Editing an antibody Fv against a HicB-like antitoxin

The surface covered by this antibody was mostly helical, running from an acidic patch through exposed aromatic and aliphatic side chains to more glutamates, with strands and loops at its edges. It belonged to a Lachnospiraceae protein containing a HicB-like antitoxin domain, and the sequence used may be just one domain of that protein.

Target sequence: MTYYYPAVIRKKEDGYRVDVIDLEDCYGEGKTKEEALEDARYAGVNWLLVESEESMDFPRQTHLDDIVLGEGEEKTMLAFLMPKEGWDE

Starting Fv: VH: QVQLVQSGAEVKKPGASVKVSCKVSGYTDTPYAIHWVRQAPGKGLEWMGGFFSRRGKAIYAQKFQGRVTMTEDTSTDTAYMELSSLRSEDTAVYYCATDNRGTGALYAFDPWGRGTLVTVSS VL: QSALTQPPSASGSPGQSVTISCTGTSSFDIDSAYLSWYQQHPGKAPKLMIYEASKRPSGVPDRFSGSKSGNTASLTVSGLQAEDEADYYCSSLGFGPDLYVFGTGTKVTVL

Predicted starting complex, target first:
Amino acid sequence: MTYYYPAVIRKKEDGYRVDVIDLEDCYGEGKTKEEALEDARYAGVNWLLVESEESMDFPRQTHLDDIVLGEGEEKTMLAFLMPKEGWDE
Amino acid sequence: QVQLVQSGAEVKKPGASVKVSCKVSGYTDTPYAIHWVRQAPGKGLEWMGGFFSRRGKAIYAQKFQGRVTMTEDTSTDTAYMELSSLRSEDTAVYYCATDNRGTGALYAFDPWGRGTLVTVSS
Amino acid sequence: QSALTQPPSASGSPGQSVTISCTGTSSFDIDSAYLSWYQQHPGKAPKLMIYEASKRPSGVPDRFSGSKSGNTASLTVSGLQAEDEADYYCSSLGFGPDLYVFGTGTKVTVL
């Protein structure tokens, strides 16, 4: 099962930070953009796994077009690949 | 490099509890989770659960639900695993391990602590 | 019963190759993204050998390789050396009753 959430990529002095804006305190960091994105994907999968232990009522996705960027920021949609559920689901 | 330093071996009687500590040091990127894995003598590895620091919550293996508590003291960077109502079958080496966030080996356990032997005998 | 099944043992002579399987049950689908392999010598903590089914961490020799076909992951140790005699475990993240599971373990003997 794949879940999609928008993220904001922010350039920092020592690299990049990627925030998954609909998931509270969910972000990745890295020296390169690609490293920060991969770290954010891992953070997002972990976030959703912990949440699923309590509820499958995941946060609503903000539409990518509704995100207002600051100077030098980028936006993208991240895919969070989750373990498959049972065979008939 | 990240190091996981575990508390020393313990001997317990049936019905007691044990609390094993795992101090995390040397990281540049805080791990997302501290996991606990045990191994009875001559047996395989058994995932017990993990504590997810940013979420402040633990996820437990079903076998241990109700007997295990996993916590973290962020002021000392120390994770704890407490197992109650001990039985002889709980005799095992208890390991802590982290995700390998800094090297990209995600969903894997690296590094590991050296293990803590807990012996349950009357 | 574990959701990941391994043969209990495997053996080979020095210089040969040994392949260890890790097979998911009918209700557990292995995904390469979540599959890892560990080597464990007696009295020692496990060591990560393979992640994402086929990737090697820094410091792991390239004679260790991993692959996946269908619902079976494989670890191959080529050019067997005496130090490769150890127990080997696969592991995976999943949505089963437990968030993580280890395989049943394989003892590799170097003859």

All structures and outcomes were computed rather than measured, with each change in binding reflecting how a structure prediction rated that variant's interface. Binder residues carry H: or L: for the heavy or light chain, target residues have no prefix, and numbering is sequential along each chain. Each round edited the working design, meaning the best so far, and was judged against it.

1. The first round paired H:Y32L with H:Y107N. In CDR-H1, H:Tyr32 had hydrogen-bonded to Asp39 and the Tyr27 backbone while lying against Asp39, Tyr42 and Ala43; in CDR-H3, H:Tyr107 had rested on Tyr42 and Val45. The modelled interaction was essentially unchanged, and neither edit was kept. The leucine only grazed the helix, while the asparagine hydrogen-bonded to Asn46. Either that bond offset the losses, or the tyrosines contributed less than their contacts suggested.

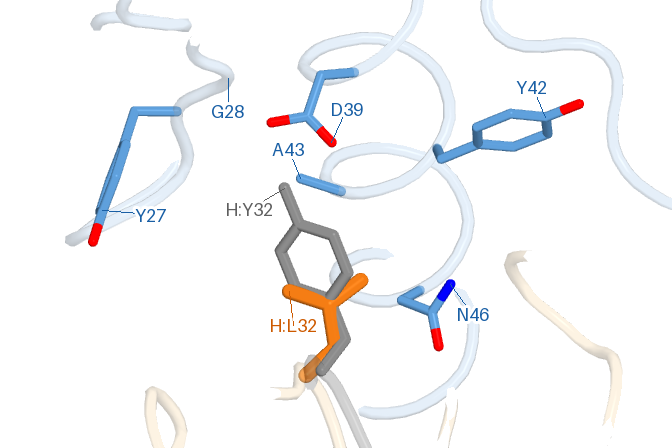
H:Y32L near Tyr27, Asp39, Tyr42 and Ala43, with the old side chain gray, the new one orange and target residues blue. The close-ups each come from a single predicted structure, whose polar contacts are dashed; the text goes by what most predictions agree on, which may be fewer bonds.

2. H:F52D and H:R55Y both fell in CDR-H2. H:Phe52 had covered Asn46 and Val50, and H:Arg55 had lain along Trp47 and Val50, bonding to the Trp47 backbone and forming a salt bridge with Glu51. The pair was predicted to destabilize the complex severely. No reliable pose emerged, but replacing a hydrophobic ring with a carboxylate while removing a positive charge probably suited this acidic target poorly.

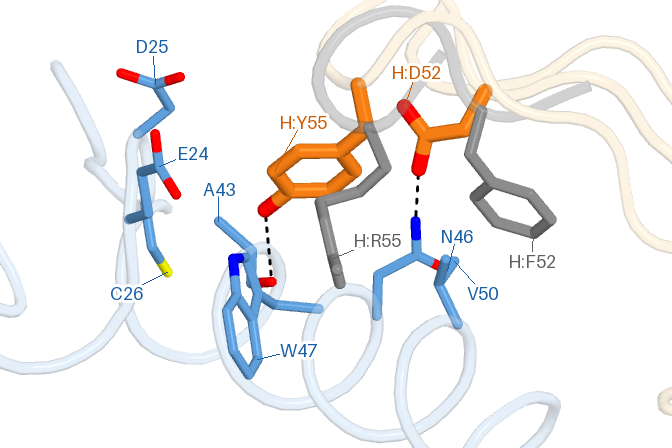
H:F52D and H:R55Y, with the target's Asn46, Trp47 and Val50.

3. Next came H:I59Q and L:D29G. H:Ile59 had sat against Val50 and Glu53, whereas L:Asp29 had only brushed Lys84. The modelled interaction got weaker. Glutamine kept Glu53 but lost Val50, and L:Phe95 came off Leu49. The glycine skimmed Gly86, and other light-chain residues gained contacts with Gly86 and Trp87, which apparently did not repay the lost hydrophobic packing.

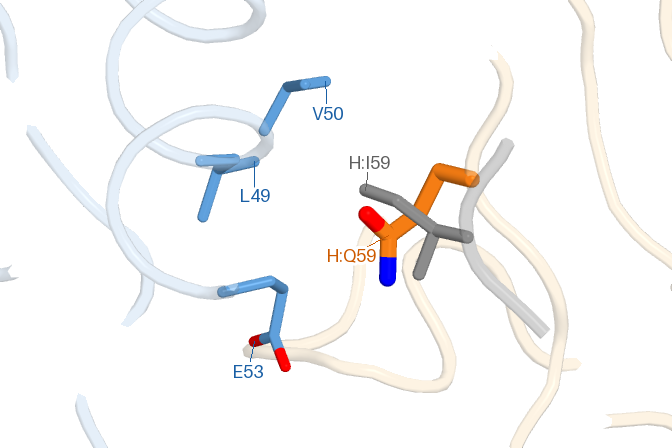
H:I59Q beside the target's Leu49, Val50 and Glu53.

4. H:L106Y and H:Y107M changed neighbours in CDR-H3, where both old residues had touched Tyr42 and H:Tyr107 had also reached Val45. Together they were expected to enhance affinity, and both entered the working design. H:Tyr106 spread across Glu38, Asp39 and Tyr42, H:Met107 stayed on Tyr42, and L:Glu52 gained a hydrogen bond to that same tyrosine. Broader coverage of the helix was a plausible cause, though neither edit was tested alone.

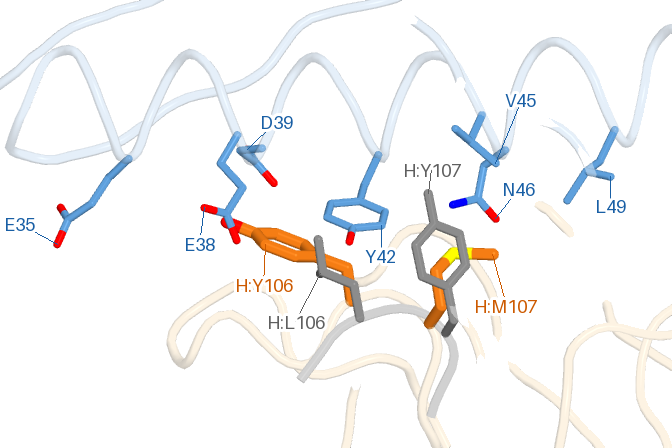
H:L106Y and H:Y107M, with the target's Glu38, Asp39, Tyr42 and Val45.

5. H:R101I and L:Y34W replaced an arginine that had paired with Asp39 and a tyrosine that had hydrogen-bonded to the Leu81 backbone. Predicted affinity fell. Isoleucine found no lasting contact, and tryptophan leaned on Leu81 without the bond. Losing the salt bridge was a likely cost, although the bulkier ring may have contributed.

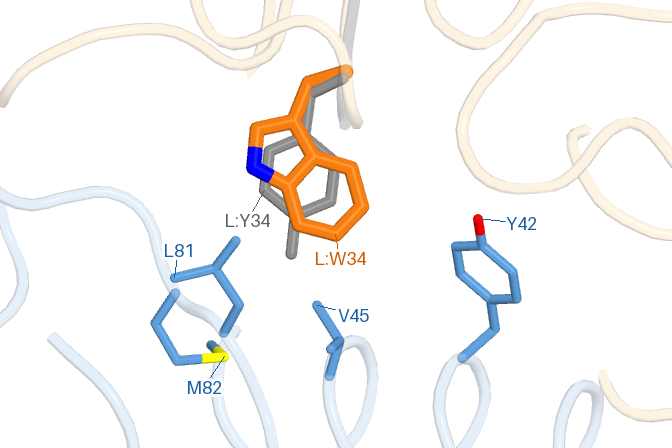
L:Y34W among the target's Tyr42, Val45, Leu81 and Met82.

6. This round combined H:R54Y and L:L93R. H:Arg54 had lain against Tyr27 and bonded to its backbone, while L:Leu93 had contacted Leu49 and Pro83. The modelled interaction became much weaker. The new tyrosine met Tyr27 without the bond, the new arginine kept only Leu49, and CDR-L1 lost polar links to Leu81 and Lys84. A charge on this hydrophobic patch may have unsettled the light chain's fit.

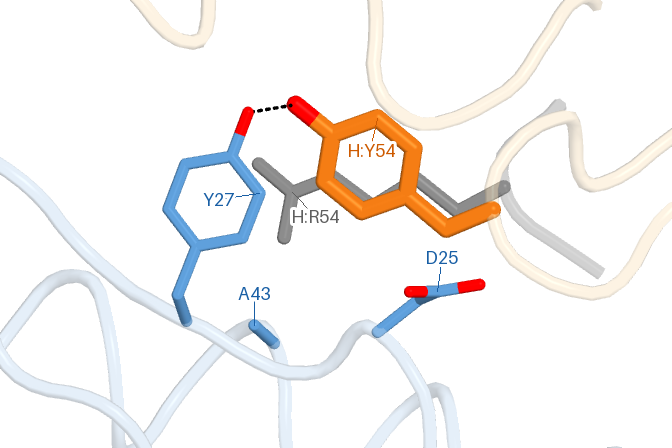
H:R54Y with the target's Asp25, Tyr27 and Ala43.

7. H:D29F and H:A33V altered two CDR-H1 residues that had made no consistent contact with the target. They were predicted to stabilize the complex and were carried forward. H:Phe29 settled against Glu29, and H:Val33 just reached Asn46. H:Arg101 also gained a salt bridge to Glu29, and H:Tyr106 a hydrogen bond to Asp39. Exchanging an acid for a ring may have added packing while easing repulsion near Glu29, but the valine's share was unresolved.

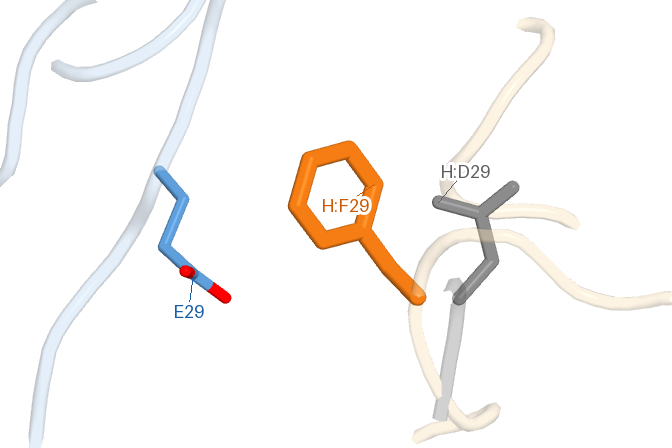
H:D29F next to the target's Glu29.

8. H:V33S was tried with H:I59N. The valine had been in glancing contact with Asn46, and the isoleucine had rested on Val50 and Glu53. A large reduction in affinity was expected. Serine still grazed Asn46, while asparagine hydrogen-bonded to Glu53 but left Val50. As in round 3, a polar amide seemed a poor substitute for hydrophobic contact with Val50, though the serine could also have affected its own loop.

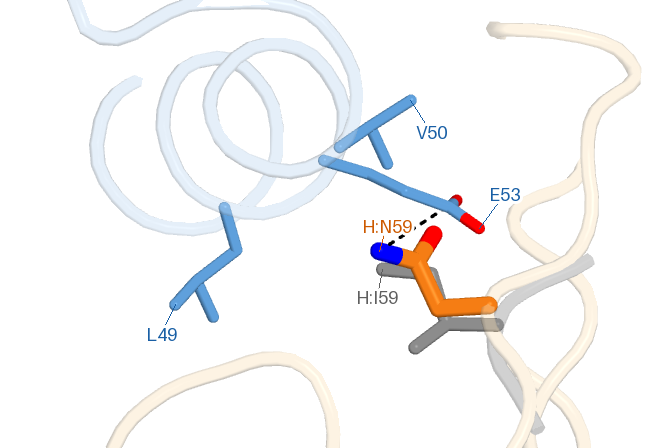
H:I59N alongside the target's Leu49, Val50 and Glu53.

9. H:G104N and L:L99Q changed residues that had lightly touched Glu38 and Leu49, respectively. The edits were predicted to destabilize the complex. Asparagine made no stable contact, yet glutamine packed against Leu49 and bonded to its backbone, and L:Phe95 gained Ser52 and Met56. These contacts did not explain the decline; perhaps CDR-H3 needed glycine's backbone freedom.

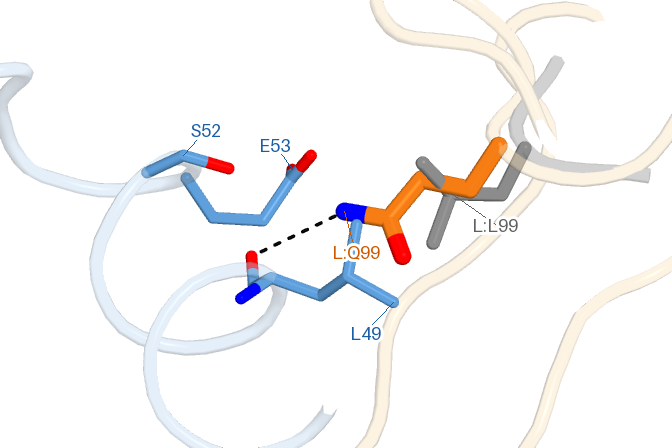
L:L99Q with the target's Leu49, Ser52 and Glu53.

10. Within CDR-H3, H:G104W accompanied H:Y106D. The glycine had skimmed Glu38, and the tyrosine had covered Glu38, Asp39 and Tyr42, with a hydrogen bond to Asp39. The modelled interaction weakened sharply. Tryptophan found no regular partner, and aspartate kept Tyr42 but put its charge close to Asp39. Repulsion probably compounded the loss of the ring.

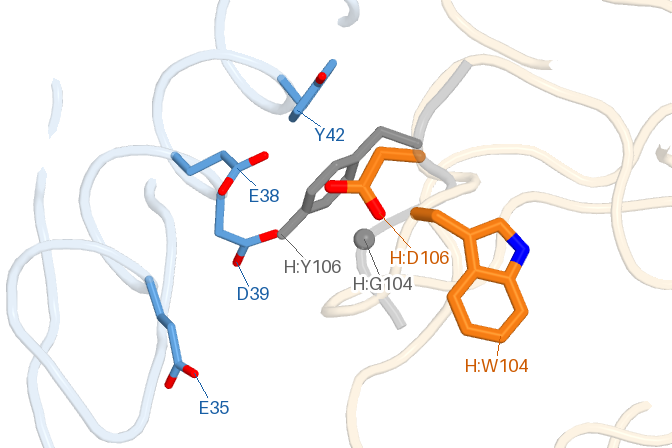
H:Y106D and H:G104W, with the target's Glu35, Glu38, Asp39 and Tyr42.

11. H:Y106I replaced the same tyrosine, while L:D31A removed an aspartate that had brushed Leu81. This combination was expected to reduce affinity greatly. Isoleucine held Glu38 and Tyr42 but not Asp39, and alanine had no persistent contact. Since no repulsive charge was added, the result suggested that tyrosine's reach to Asp39 mattered, a contact the original leucine had also lacked.

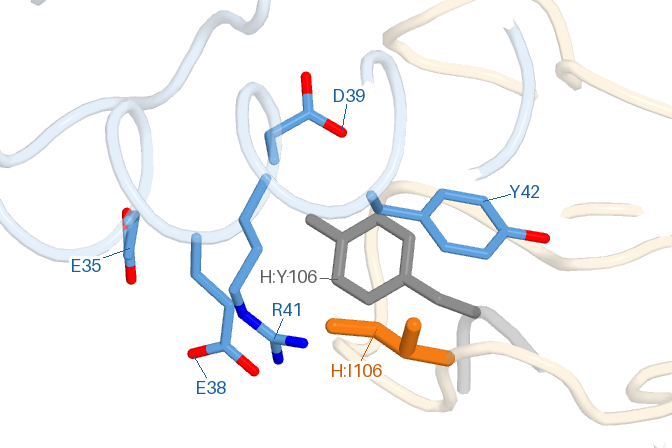
H:Y106I near the target's Glu38, Asp39, Arg41 and Tyr42.

12. H:F29Y and H:R101K came next. H:Phe29 had lain against Glu29, and H:Arg101 had formed salt bridges with both Glu29 and Asp39. The complex was predicted to be less stable. Tyrosine preserved the packing on Glu29, but lysine paired only with Asp39. Arginine's broad guanidinium group was probably better able to span the two carboxylates.

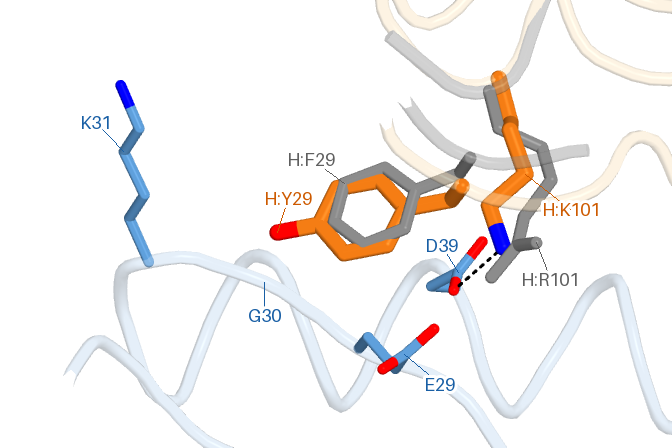
H:R101K and H:F29Y, with the target's Glu29, Lys31 and Asp39.

13. In CDR-L1, L:S27F was combined with L:D31K. The serine had no regular target contact, and the aspartate had only a marginal one with Leu81. The modelled interaction came out weaker. Neither new side chain engaged the target, while H:Met107 gained Val45 and L:Tyr34 gained Tyr42, so the contacts offered no clear explanation.

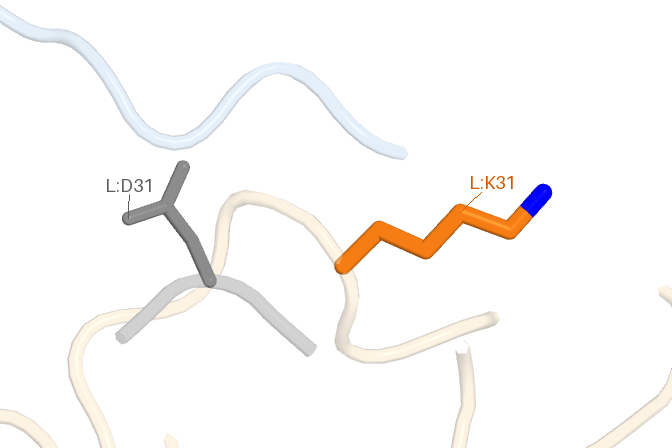
L:D31K, with the old binder laid onto the new pose and no target residue close enough to draw.

14. H:F29Y returned, now with H:R101T, again changing the ring on Glu29 and the arginine between Glu29 and Asp39. The pair was expected to reduce affinity. Tyrosine stayed on Glu29, threonine scarcely reached Asp39, and packing was lost between H:Arg54 and Tyr27 and between H:Tyr106 and Asp39. Every replacement of H:Arg101 had now accompanied a decline, pointing to its salt bridges, although a cost from H:F29Y could not be excluded.

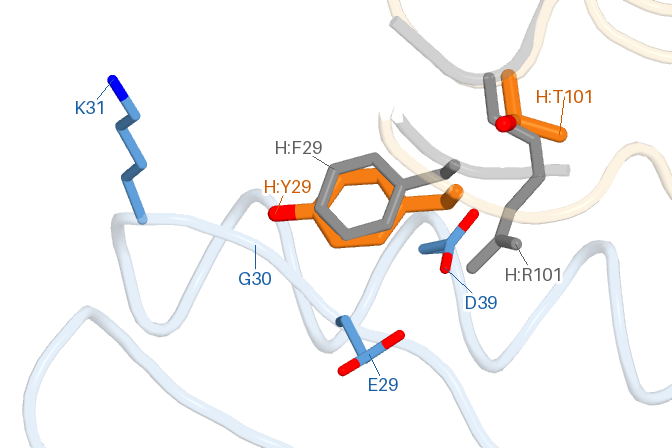
H:F29Y and H:R101T beside the target's Glu29, Gly30 and Asp39.

15. H:M107R and L:D29Q replaced a methionine resting on Tyr42 and an aspartate then without a firm contact. They were predicted to destabilize the complex. Arginine still lay on Tyr42 and glutamine grazed Lys84; H:Asp99 gained contacts with Tyr42, while H:Tyr32 lost its bond to the Asp39 backbone. These changes were inconclusive, but a charge may have been costly on this largely nonpolar part of the helix.

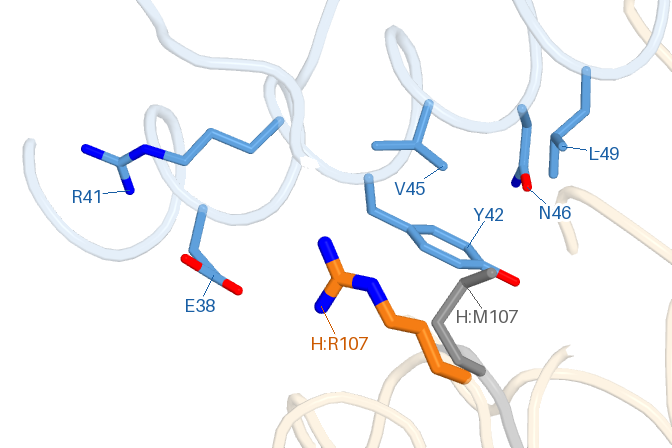
H:M107R among the target's Arg41, Tyr42, Val45 and Leu49.

16. H:S53T was paired with L:Y34F. The serine had made no sustained contact, and the tyrosine had hydrogen-bonded to the Leu81 backbone. The modelled interaction got stronger, and both edits joined the working design. L:Phe34 nestled against Leu81, Met82 and Pro83, and H:Met107 picked up Val45. Shedding the hydroxyl probably let the ring fit this hydrophobic stretch, though H:Thr53, still off the target, might have helped indirectly.

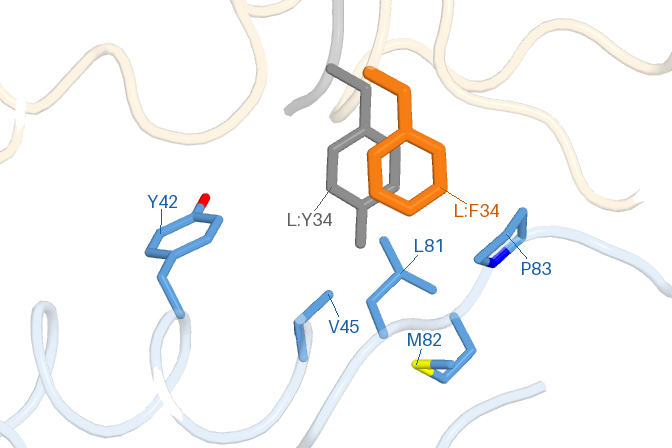
L:Y34F with the target's Leu81, Met82 and Pro83.

17. H:F52R and H:G104S changed the ring covering Asn46, Leu49 and Val50 and the glycine that skimmed Glu38. Expected affinity dropped steeply, and the binder could not be placed with confidence. Charges of both signs at H:52 had now coincided with an uncertain pose, suggesting that the phenylalanine was a hydrophobic anchor, although each came with a second edit.

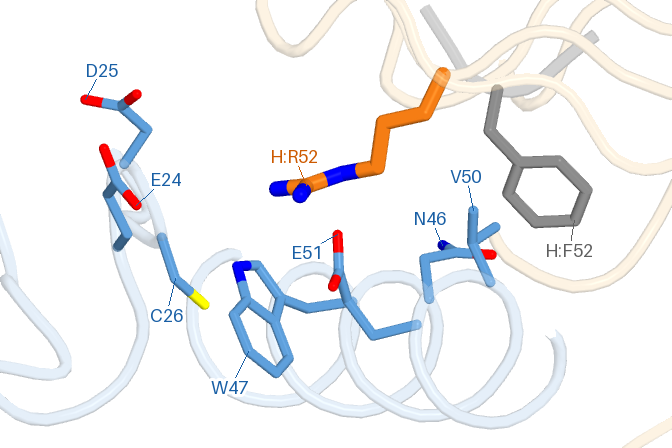
H:F52R with the target's Asn46, Trp47, Val50 and Glu51.

18. H:Y32P came with H:K57S. H:Tyr32 had hydrogen-bonded to Asp39 and lain against it, Tyr42 and Ala43, while H:Lys57 had leaned on Val50. The edits were predicted to destabilize the complex substantially. Proline made no lasting contact, serine hardly reached Val50, and H:Arg101 lost Glu29, although H:Arg54 gained a salt bridge to Asp39. Because leucine had been tolerated at H:32 in round 1, loop distortion by proline or loss of the lysine seemed likelier causes than the missing ring alone.

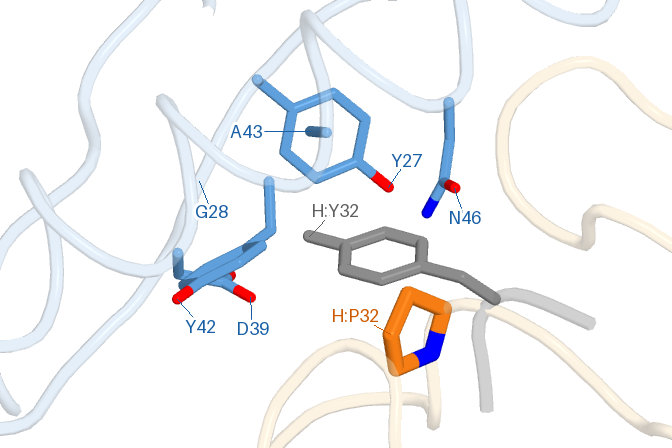
H:Y32P near the target's Tyr27, Asp39, Tyr42 and Ala43.

The best design was the one from round 16, carrying H:D29F, H:A33V, H:S53T, H:L106Y, H:Y107M and L:Y34F. Its modelled interaction was far stronger than that of the starting Fv, and its interface was predicted with confidence.

Final Fv: VH: QVQLVQSGAEVKKPGASVKVSCKVSGYTFTPYVIHWVRQAPGKGLEWMGGFFTRRGKAIYAQKFQGRVTMTEDTSTDTAYMELSSLRSEDTAVYYCATDNRGTGAYMAFDPWGRGTLVTVSS VL: QSALTQPPSASGSPGQSVTISCTGTSSFDIDSAFLSWYQQHPGKAPKLMIYEASKRPSGVPDRFSGSKSGNTASLTVSGLQAEDEADYYCSSLGFGPDLYVFGTGTKVTVL

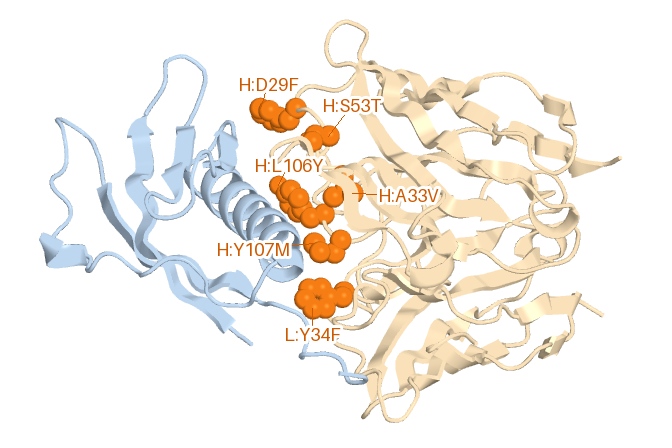
The whole final complex, with the target pale blue, the binder pale orange and side chains that differ from the start as orange spheres.

Since edits always came in pairs, the preferences at single positions remained inferences. At the acidic end of the site, the predictions favored phenylalanine at H:29 against Glu29, arginine at H:101 spanning Glu29 and Asp39, and tyrosine at H:106 across Glu38, Asp39 and Tyr42. Along the helix they favored hydrophobic side chains: methionine at H:107 on Tyr42 and Val45, and phenylalanine at H:52 and isoleucine at H:59 around Val50. These were flanked by H:Arg54 on Tyr27 and H:Arg55 paired with Glu51. On the light chain, the preference was for phenylalanine at L:34 and leucine at L:93, covering Leu49 and the stretch from Leu81 to Pro83.

The predictions argued against an acid beside Asp39, charges at H:52, H:107 or L:93, proline at H:32 and, less clearly, replacing H:Gly104 or L:Asp31. They also disfavored polar amides in place of the aliphatic residues at H:59 and L:99, even when the exchange added a hydrogen bond.